A histidine on a strand is the landmark of this site, which lies on a sulfotransferase family protein from Nocardiopsaceae. The structures and binding effects described here are all computed, not measured, and may be mistaken.

The target: MVRRVFVLCTGRCGSVTLARALQAHVLSHTVGHESRAHLIGPGRLDYPEGHVEVDNRLSWFLGELGKRFGDEPTYVHLTRDPEQVAASYARRYGVRAGIAPAYASGIIRARSPRTDAERLAAARAYVRTVTANIEAFLADKTRVVHMGIAAPEPGLSRLWDLAELSGDRLAAADALEQRHNAS

The starting design, a 92-residue minibinder: VELVELDDDGEPTAPPEGARELDEMVAAVTADGGVQLFQVRRRSADADDADDYELIPAFYFAPDSDDDDYAKRPGETPEERVERIVELLAAL

Modelled complex:
């Protein structure tokens, strides 16, 4: 019985670092980061059994994710200090097709923020909204891990147990701690 | 890192012989100019030829990725970008 794992986050939470650490050291599961993000249509969520997916954009597919997989997966809510996430998004506001500007103009229908303060406010709104949606989705799930990227060891250990991961957990933990501490 | 071709549906062909070793990743350039990495997975412990392996989508990087480290750079070929992305991932 090799259940799926979905790592949900706002983005800017160390998702590439986590995915790479798991990919290098987990034997039981394949590991992806945004691995199907370019697909349109039903294939977008066709994740196989025994797969770990880290993809912040899944936060915009929670209804369909729940319909397809329900309570079968282990779910991870990966977080970082929300002010640090917002600051990271605000510094990257000019990125073409970035998710924060798309949210502000396409969902909120606001004009482009012109100042650093306006960009930070828009980023805070994004982080707050997506976090609330993830937590609402997870409220009725039985296998849920909360993992903070600044101190990932307790969440990583719980993930290993709940998802029955195999491989080198200590090496994965070391990779996460070294990357975080080096910044 | 070895490159693979994608079919008209965006699915990879069989892995190259040099990529059949454990923990190998292969790369493709998608039709939209992004970089898709795949993890090579054995179908069984007795895997011996190309039909015994599959490619599982792993990492995807759009040409205009919102991560500055991974976004395409001016004048960079797709092959150069693949090599740079692989180096960045190896450093994690």
């Amino acid at each position: 019985m090799v259940r799926r794992v979905f790592v949900l986050c706002t983005g800017r939470c160390g998702s590439v670092t986590l995915a790479r650490a798991l990919q290098a050291h987990v034997l039981s599961h394949t590991v992806g980061h945004e691995s199907r993000a370019h697909l349109i249509g039903p294939g977008r969520l066709d994740y196989p059994e025994g797969h770990v997916e880290v993809d912040n954009r899944l936060s915009w597919f929670l209804g369909e994710l729940g319909k397809r997989f329900g309570d079968e997966p282990t779910y991870v809510h990966l977080t970082r200090d929300p002010e640090q996430v917002a600051a990271s998004y605000a510094r990257r506001y000019g990125v073409r097709a970035g998710i924060a500007p798309a949210y502000a103009s396409g969902i909120i229908r606001a004009r482009s923020p012109r100042t650093d303060a306006e960009r930070l406010a828009a980023a805070r709104a994004y982080v707050r909204t997506v976090t609330a949606n993830i937590e609402a989705f997870l409220a009725d799930k039985t296998r849920v891990v909360h993992m903070g990227i600044a101190a990932p060891e307790p969440g990583l250990s719980r993930l290993w147990d709940l998802a029955e991961l195999s491989g080198d957990r200590l090496a994965a933990a070391d990779a996460l701690e070294q990357r975080h501490n080096a910044s | 890192v070895e490159l693979v071709e994608l079919d008209d549906d965006g699915e990879p062909t069989a892995p190259p012989e040099g990529a059949r070793e454990l923990d190998e990743m292969v790369a493709a350039v998608t039709a939209d100019g992004g970089v898709q990495l795949f993890q090579v997975r054995r179908r069984s412990a007795d895997a011996d030829d190309a039909d015994d392996y599959e490619l599982i989508p792993a990492f995807y990087f759009a040409p205009d990725s919102d991560d500055d480290d991974y976004a395409k750079r001016p004048g960079e070929t797709p092959e150069e970008r693949v090599e740079r992305i692989v180096e960045l991932l190896a450093a994690l």

That histidine is target H33. The binder's third strand pairs with it through backbone hydrogen bonds from A58 and Y60, while binder F59 rests against it and target A19, R20 and Q23. Every change is in the binder, and each mutant is built on and compared with the template, the best design so far.

Do A58N, in the third strand, and L89T, in the helix, leave predicted binding better or worse? Neither; it looks about equal. N58 keeps the bond to target H33, which needs only backbone atoms. T89 loses a backbone hydrogen bond to target R20, but binder Y70 gains a bond to that arginine, perhaps compensating. The template stays.

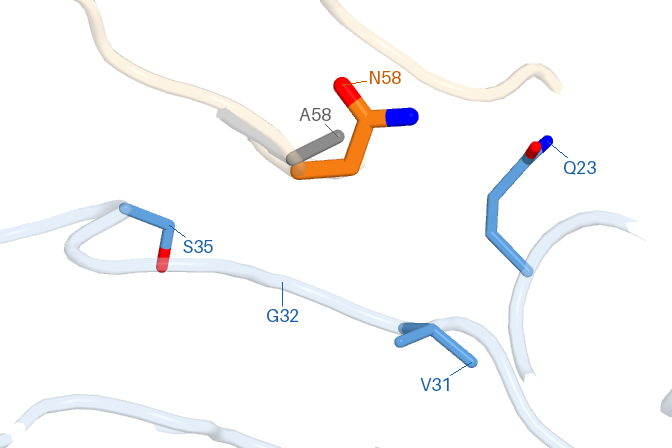
A58N beside target Q23, V31, G32 and S35, with the old side chain gray, the new one orange and the target blue. Each close-up shows one of several predicted models, with close polar atoms joined by dashes; the text counts only contacts that most of the models share.

What is the computed verdict on T30I, in the first strand, with L92Y, at the C-terminus? Highly detrimental. T30 only grazes target H38, whereas L92 nestles against target V16, R20 and R179. A tyrosine may not fit there, but the mutant cannot be placed reliably, so this is conjecture.

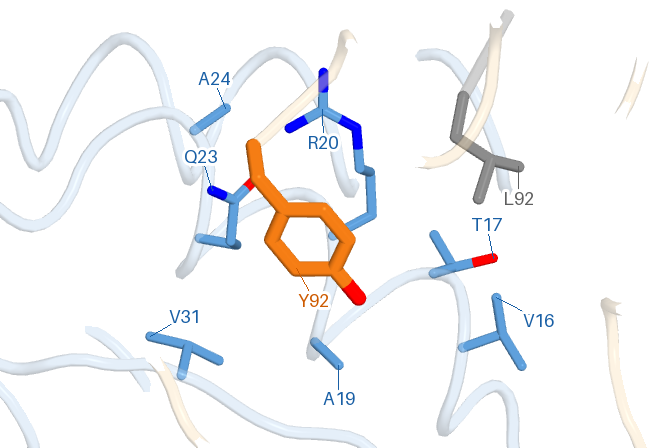
L92Y overlaid on the template's pose, near target V16, A19 and R20.

Is F59M with the loop change D67N a predicted downgrade? Yes, a large one. Flexible methionine replaces the flat ring lying against target A19, R20, Q23 and H33, and asparagine removes a negative charge near target R12 and R92. Either could matter, and no trustworthy pose emerges to distinguish them.

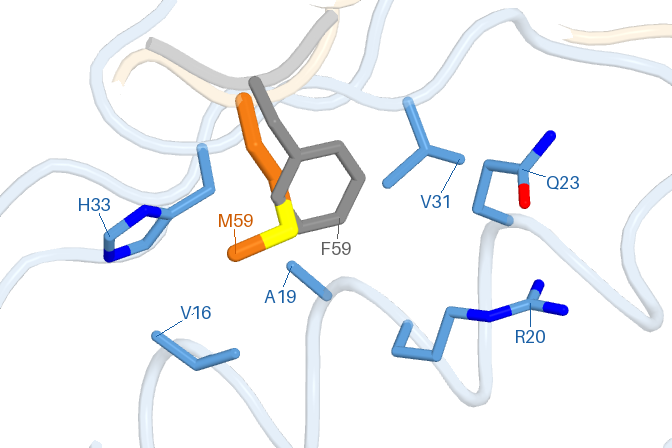
F59M overlaid on the template's pose, among target A19, R20, Q23 and H33.

What do the loop changes D64E and D67W do to modelled binding? They impair it. D64 brushes target V95, R96 and A97, and D67 brushes target R12 and R92. The mutant's placement is uncertain, but since D64E preserves charge, trading an acid for a bulky ring near arginines seems the likelier cause.

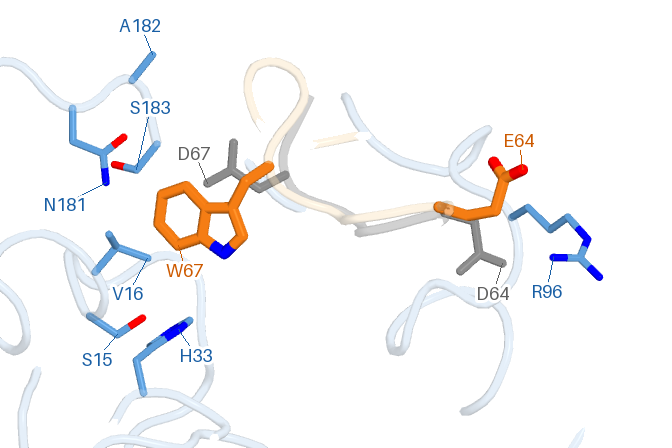
D67W and D64E, with target V16, H33 and R96.

Would E24G, in a loop, and E87R, in the helix, be expected to disrupt binding? No, they enhance it. Neither position holds a steady target contact before or after, so contacts do not explain the gain. This mutant becomes the template.

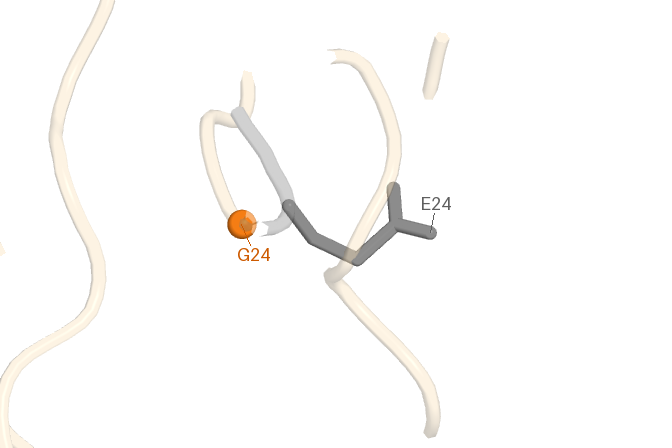
E24G, with no target residue close enough to draw.

Do the loop changes D48S and P63R make predicted binding better or worse? Better. Position 48 stays clear of the target, and R63, replacing a proline with no steady contact, comes near the like-charged target R96. That would ordinarily be unfavorable, leaving the improvement unexplained. Both changes join the template.

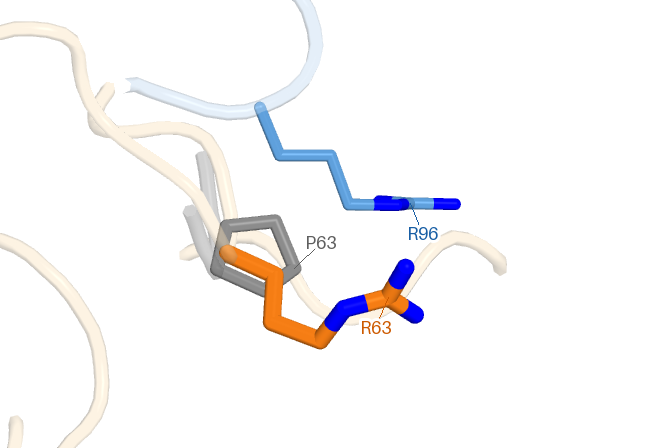
P63R beside target R96.

How is F59Y with the helix change A91L predicted to fare? It is detrimental. Y59 hydrogen-bonds to the backbone of target R20 and still meets Q23 and H33, but loses phenylalanine's packing on A19 and R20. Position 91 makes no steady contact either way, suggesting that the added hydroxyl poorly suits this snug spot.

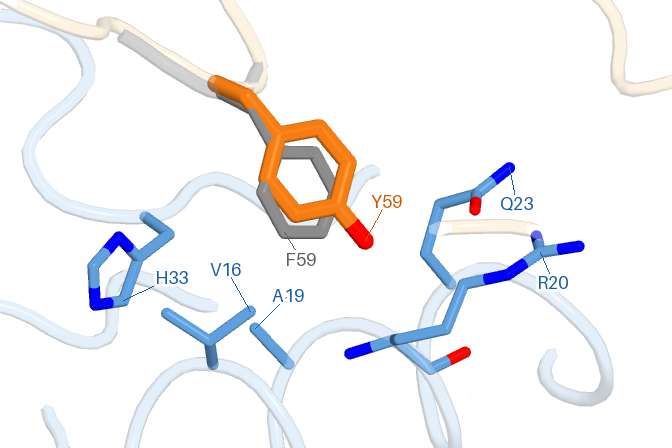
F59Y among target A19, R20, Q23 and H33.

Should the loop changes D8A and M25Q count as a predicted downgrade? No, an upgrade. Position 8 has no steady contact, and Q25 gives up methionine's contact with target Q23. However, binder Q39 now leans on Q23, binder E11 forms a salt bridge with target R36, and binder R41 bonds to the backbone of target G50. The benefit may therefore be indirect. Both changes are carried forward.

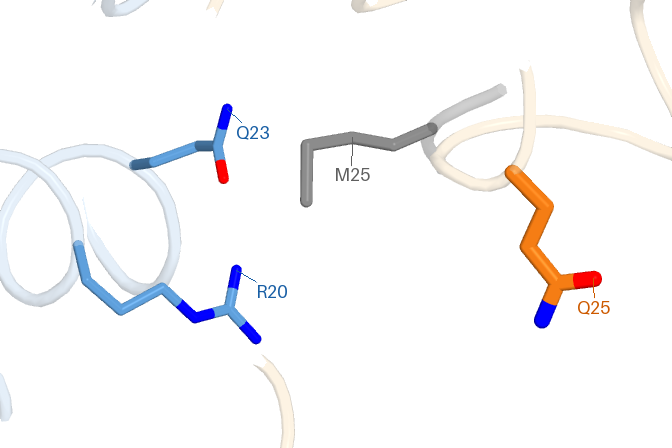
M25Q near target R20 and Q23.

What do P15V, in a loop, and V40L, in the second strand, do to computed binding? They leave it about unchanged. Neither position engages the target before or after. Binder E11 and R41 lose their links to target R36 and G50, hinting that these are dispensable. The template stays.

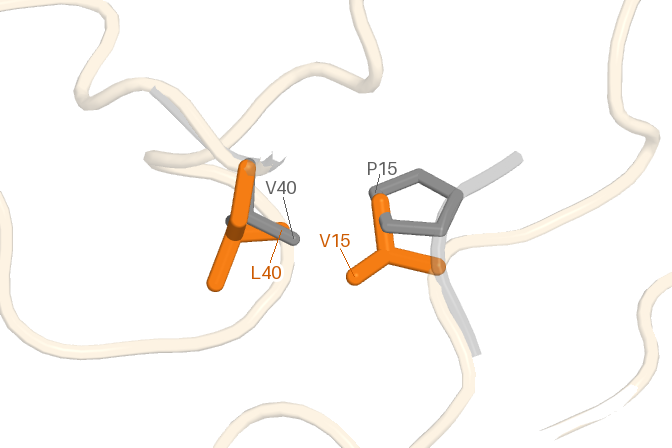
P15V and V40L, with no target residue within drawing range.

Would Q39R, in the second strand, with A90R, in the helix, disrupt modelled binding? Yes. Q39 lies against target Q23 and T30 and hydrogen-bonds to the backbone of V31; the longer arginine loses that bond and makes only glancing contact. R90 loses alanine's faint touch on target R20, and binder R41 lets go of target G50. Glutamine's neutral amide probably fits this strand edge better.

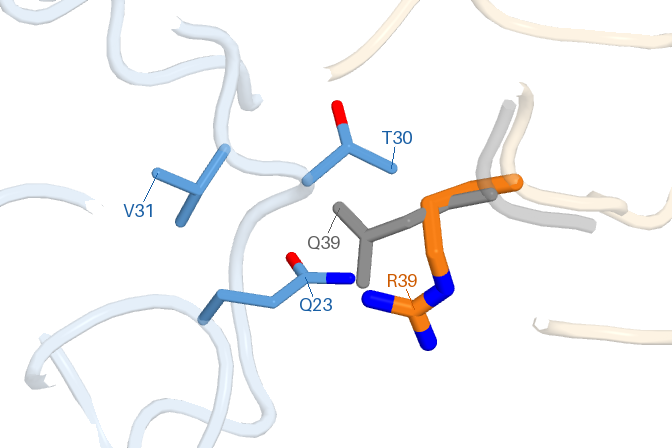
Q39R beside target Q23, T30 and V31.

Is predicted binding better or worse with the loop change E11R and A58D? Worse. Reversing the charge at 11 ends the salt bridge to target R36. D58 keeps its bond to target H33 and adds one to Q23, but binder Q39 loses its hold on target Q23 and V31. The aspartate may be displacing a useful neighbor.

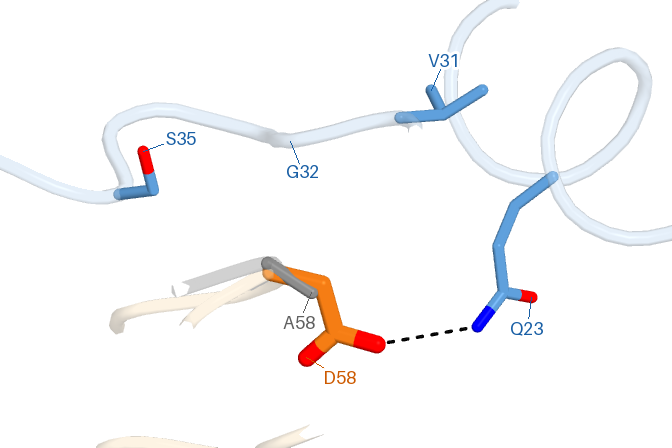
A58D near target Q23, V31, G32 and S35.

What is the computed verdict on Q39Y with P57S, in the third strand? Detrimental. Y39 retains target Q23 but loses T30 and V31. S57 replaces a lightly touching proline and bonds to the backbone of target V31, as binder A58 now does too. Binder E11 and R41 lose their bonds to target R36, E49 and G50, so the strands seem to settle into a less favorable arrangement.

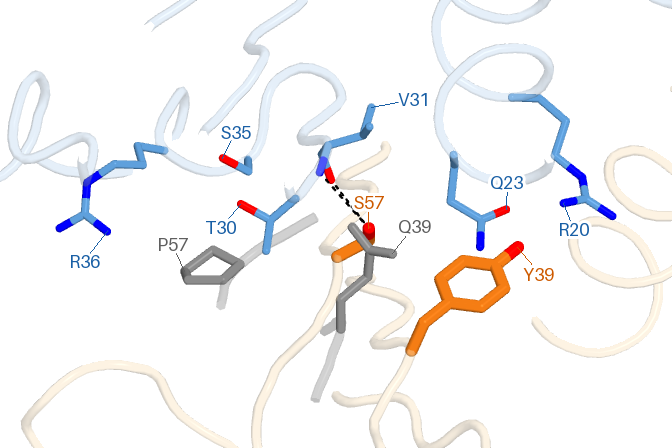
Q39Y and P57S with target Q23, T30, V31 and R36.

Is I56E, in the third strand, with the loop change S65M a predicted downgrade? Yes, a severe one. E56 still meets target T30 and P48 and gains a salt bridge to R36, while M65, like serine, only skims the target. Binder E11 and D66 lose their bridges to target R36 and R57, though D66 finds R12. Putting a charge where isoleucine covers nonpolar surface plausibly costs more than the new bridge repays.

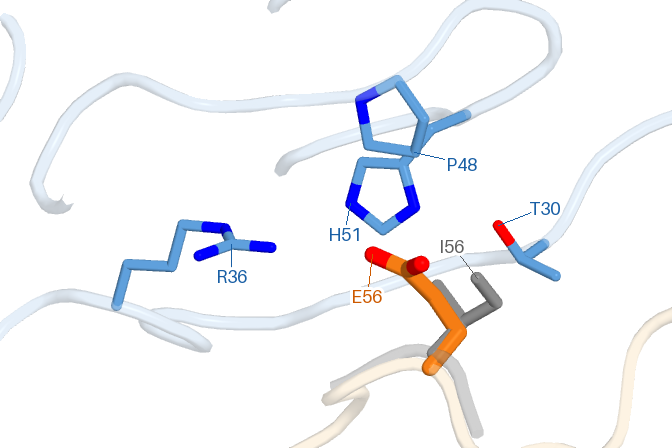
I56E among target T30, R36, P48 and H51.

What do P57N and D67W do to modelled binding? They impair it greatly. P57 sits lightly against target G32, S35, R36 and H51, and D67 lies near target R12. Losing proline's rigidity or aspartate's charge could be responsible, but there is no dependable pose to inspect.

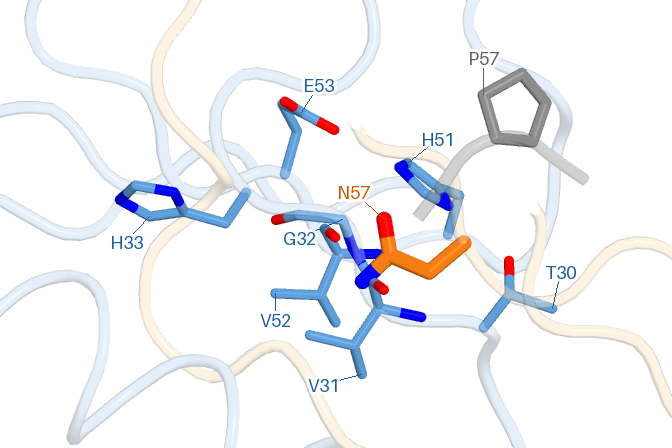
P57N overlaid on the template's pose, near target V31, G32, H33 and H51.

Would the loop changes E2L and D49G be expected to disrupt binding? No, it looks undisturbed. Neither position contacts the target steadily in either form, so shedding distant acids does not automatically help. The template stays.

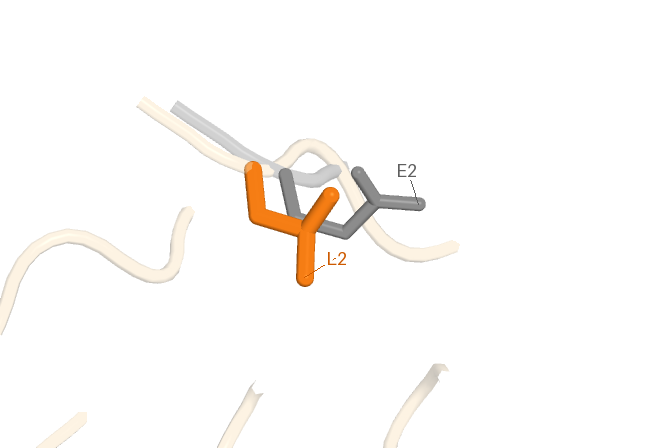
E2L, with no target residue near enough to show.

Do the loop change D9E and A58M leave predicted binding better or worse? Worse. Either acid at 9 only grazes target L39. M58 keeps the bond to target H33 and reaches Q23, which binder Q39 then stops packing against, again suggesting competition for space.

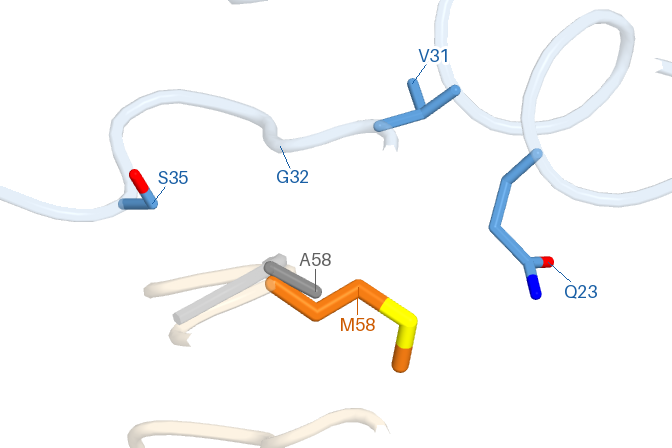
A58M beside target Q23, V31, G32 and S35.

How is A58V with L92R predicted to fare? It is detrimental. V58 keeps the bond to target H33 and presses on V31, while binder Q39 loses target Q23 and V31. R92 trades leucine's packing on target R20 and R179 for a backbone hydrogen bond to R179, bringing like charges together. Crowding and repulsion may both contribute.

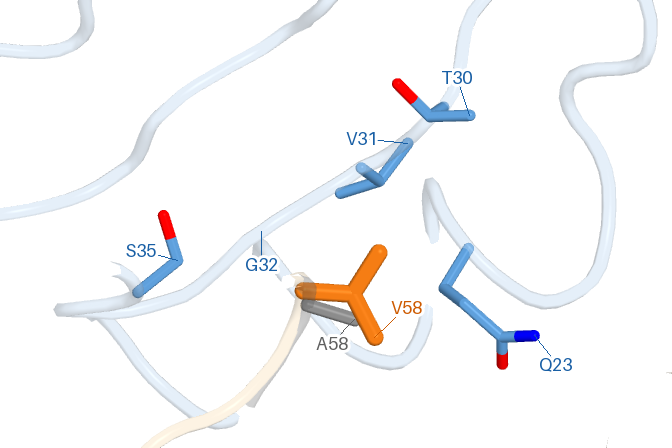
A58V near target Q23, T30, V31 and G32.

Are the loop changes E11Q and D68W a predicted downgrade? No, essentially a lateral move. Both remove salt bridges, to target R36 and R92 respectively, but W68 lies against target R91 and R92, as aromatic rings often do with arginine. Binder D67 also gains a bridge to target R12 as D66 loses one to R57. These exchanges may balance, and the template stays.

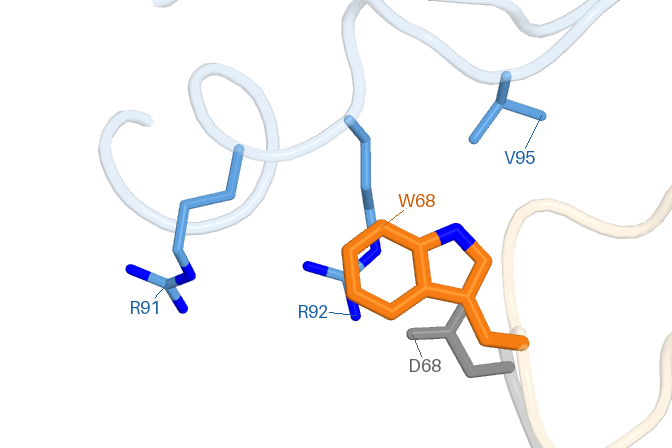
D68W with target R91, R92 and V95.

The best design carries D8A, E24G, M25Q, D48S, P63R and E87R. It has a confidently modelled interface and is predicted to bind far better than the start.

Its sequence: VELVELDADGEPTAPPEGARELDGQVAAVTADGGVQLFQVRRRSADASDADDYELIPAFYFARDSDDDDYAKRPGETPEERVERIVRLLAAL

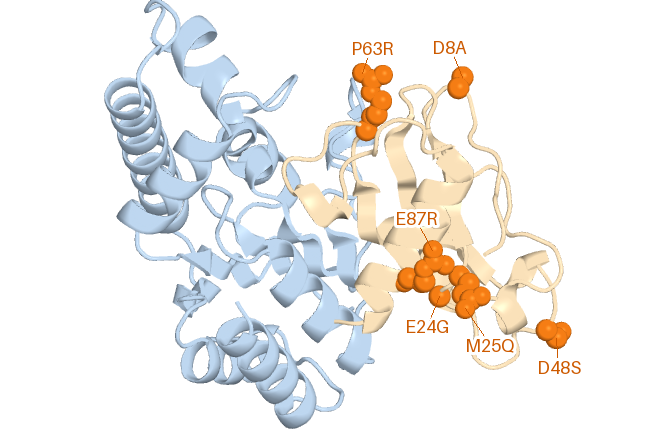
The final complex, target pale blue and binder pale orange, with side chains that differ from the start as orange spheres.

What does this target want from a binder? Since changes come in pairs, individual preferences are inferences. The predictions favor a strand paired with target H33 through binder positions 58 and 60, with phenylalanine at 59 and nonpolar isoleucine at 56 over target T30 and P48. They favor glutamine at 39, bonded to the backbone of target V31, and room for it beside alanine at 58: asparagine there is tolerated, but mutants with aspartate, methionine or valine fare worse. They also favor keeping proline at 57, leucine at 92 against target R20 and R179, and aspartate at 67 near target R12, while the salt bridges from binder 11 and 68 appear negotiable.

The predictions argue against a charge at 56, tyrosine or arginine at 39 or 92, and new polar bonds that cost existing packing. The computed gains all come from outside the central strand, whose side chains appear best left as they are.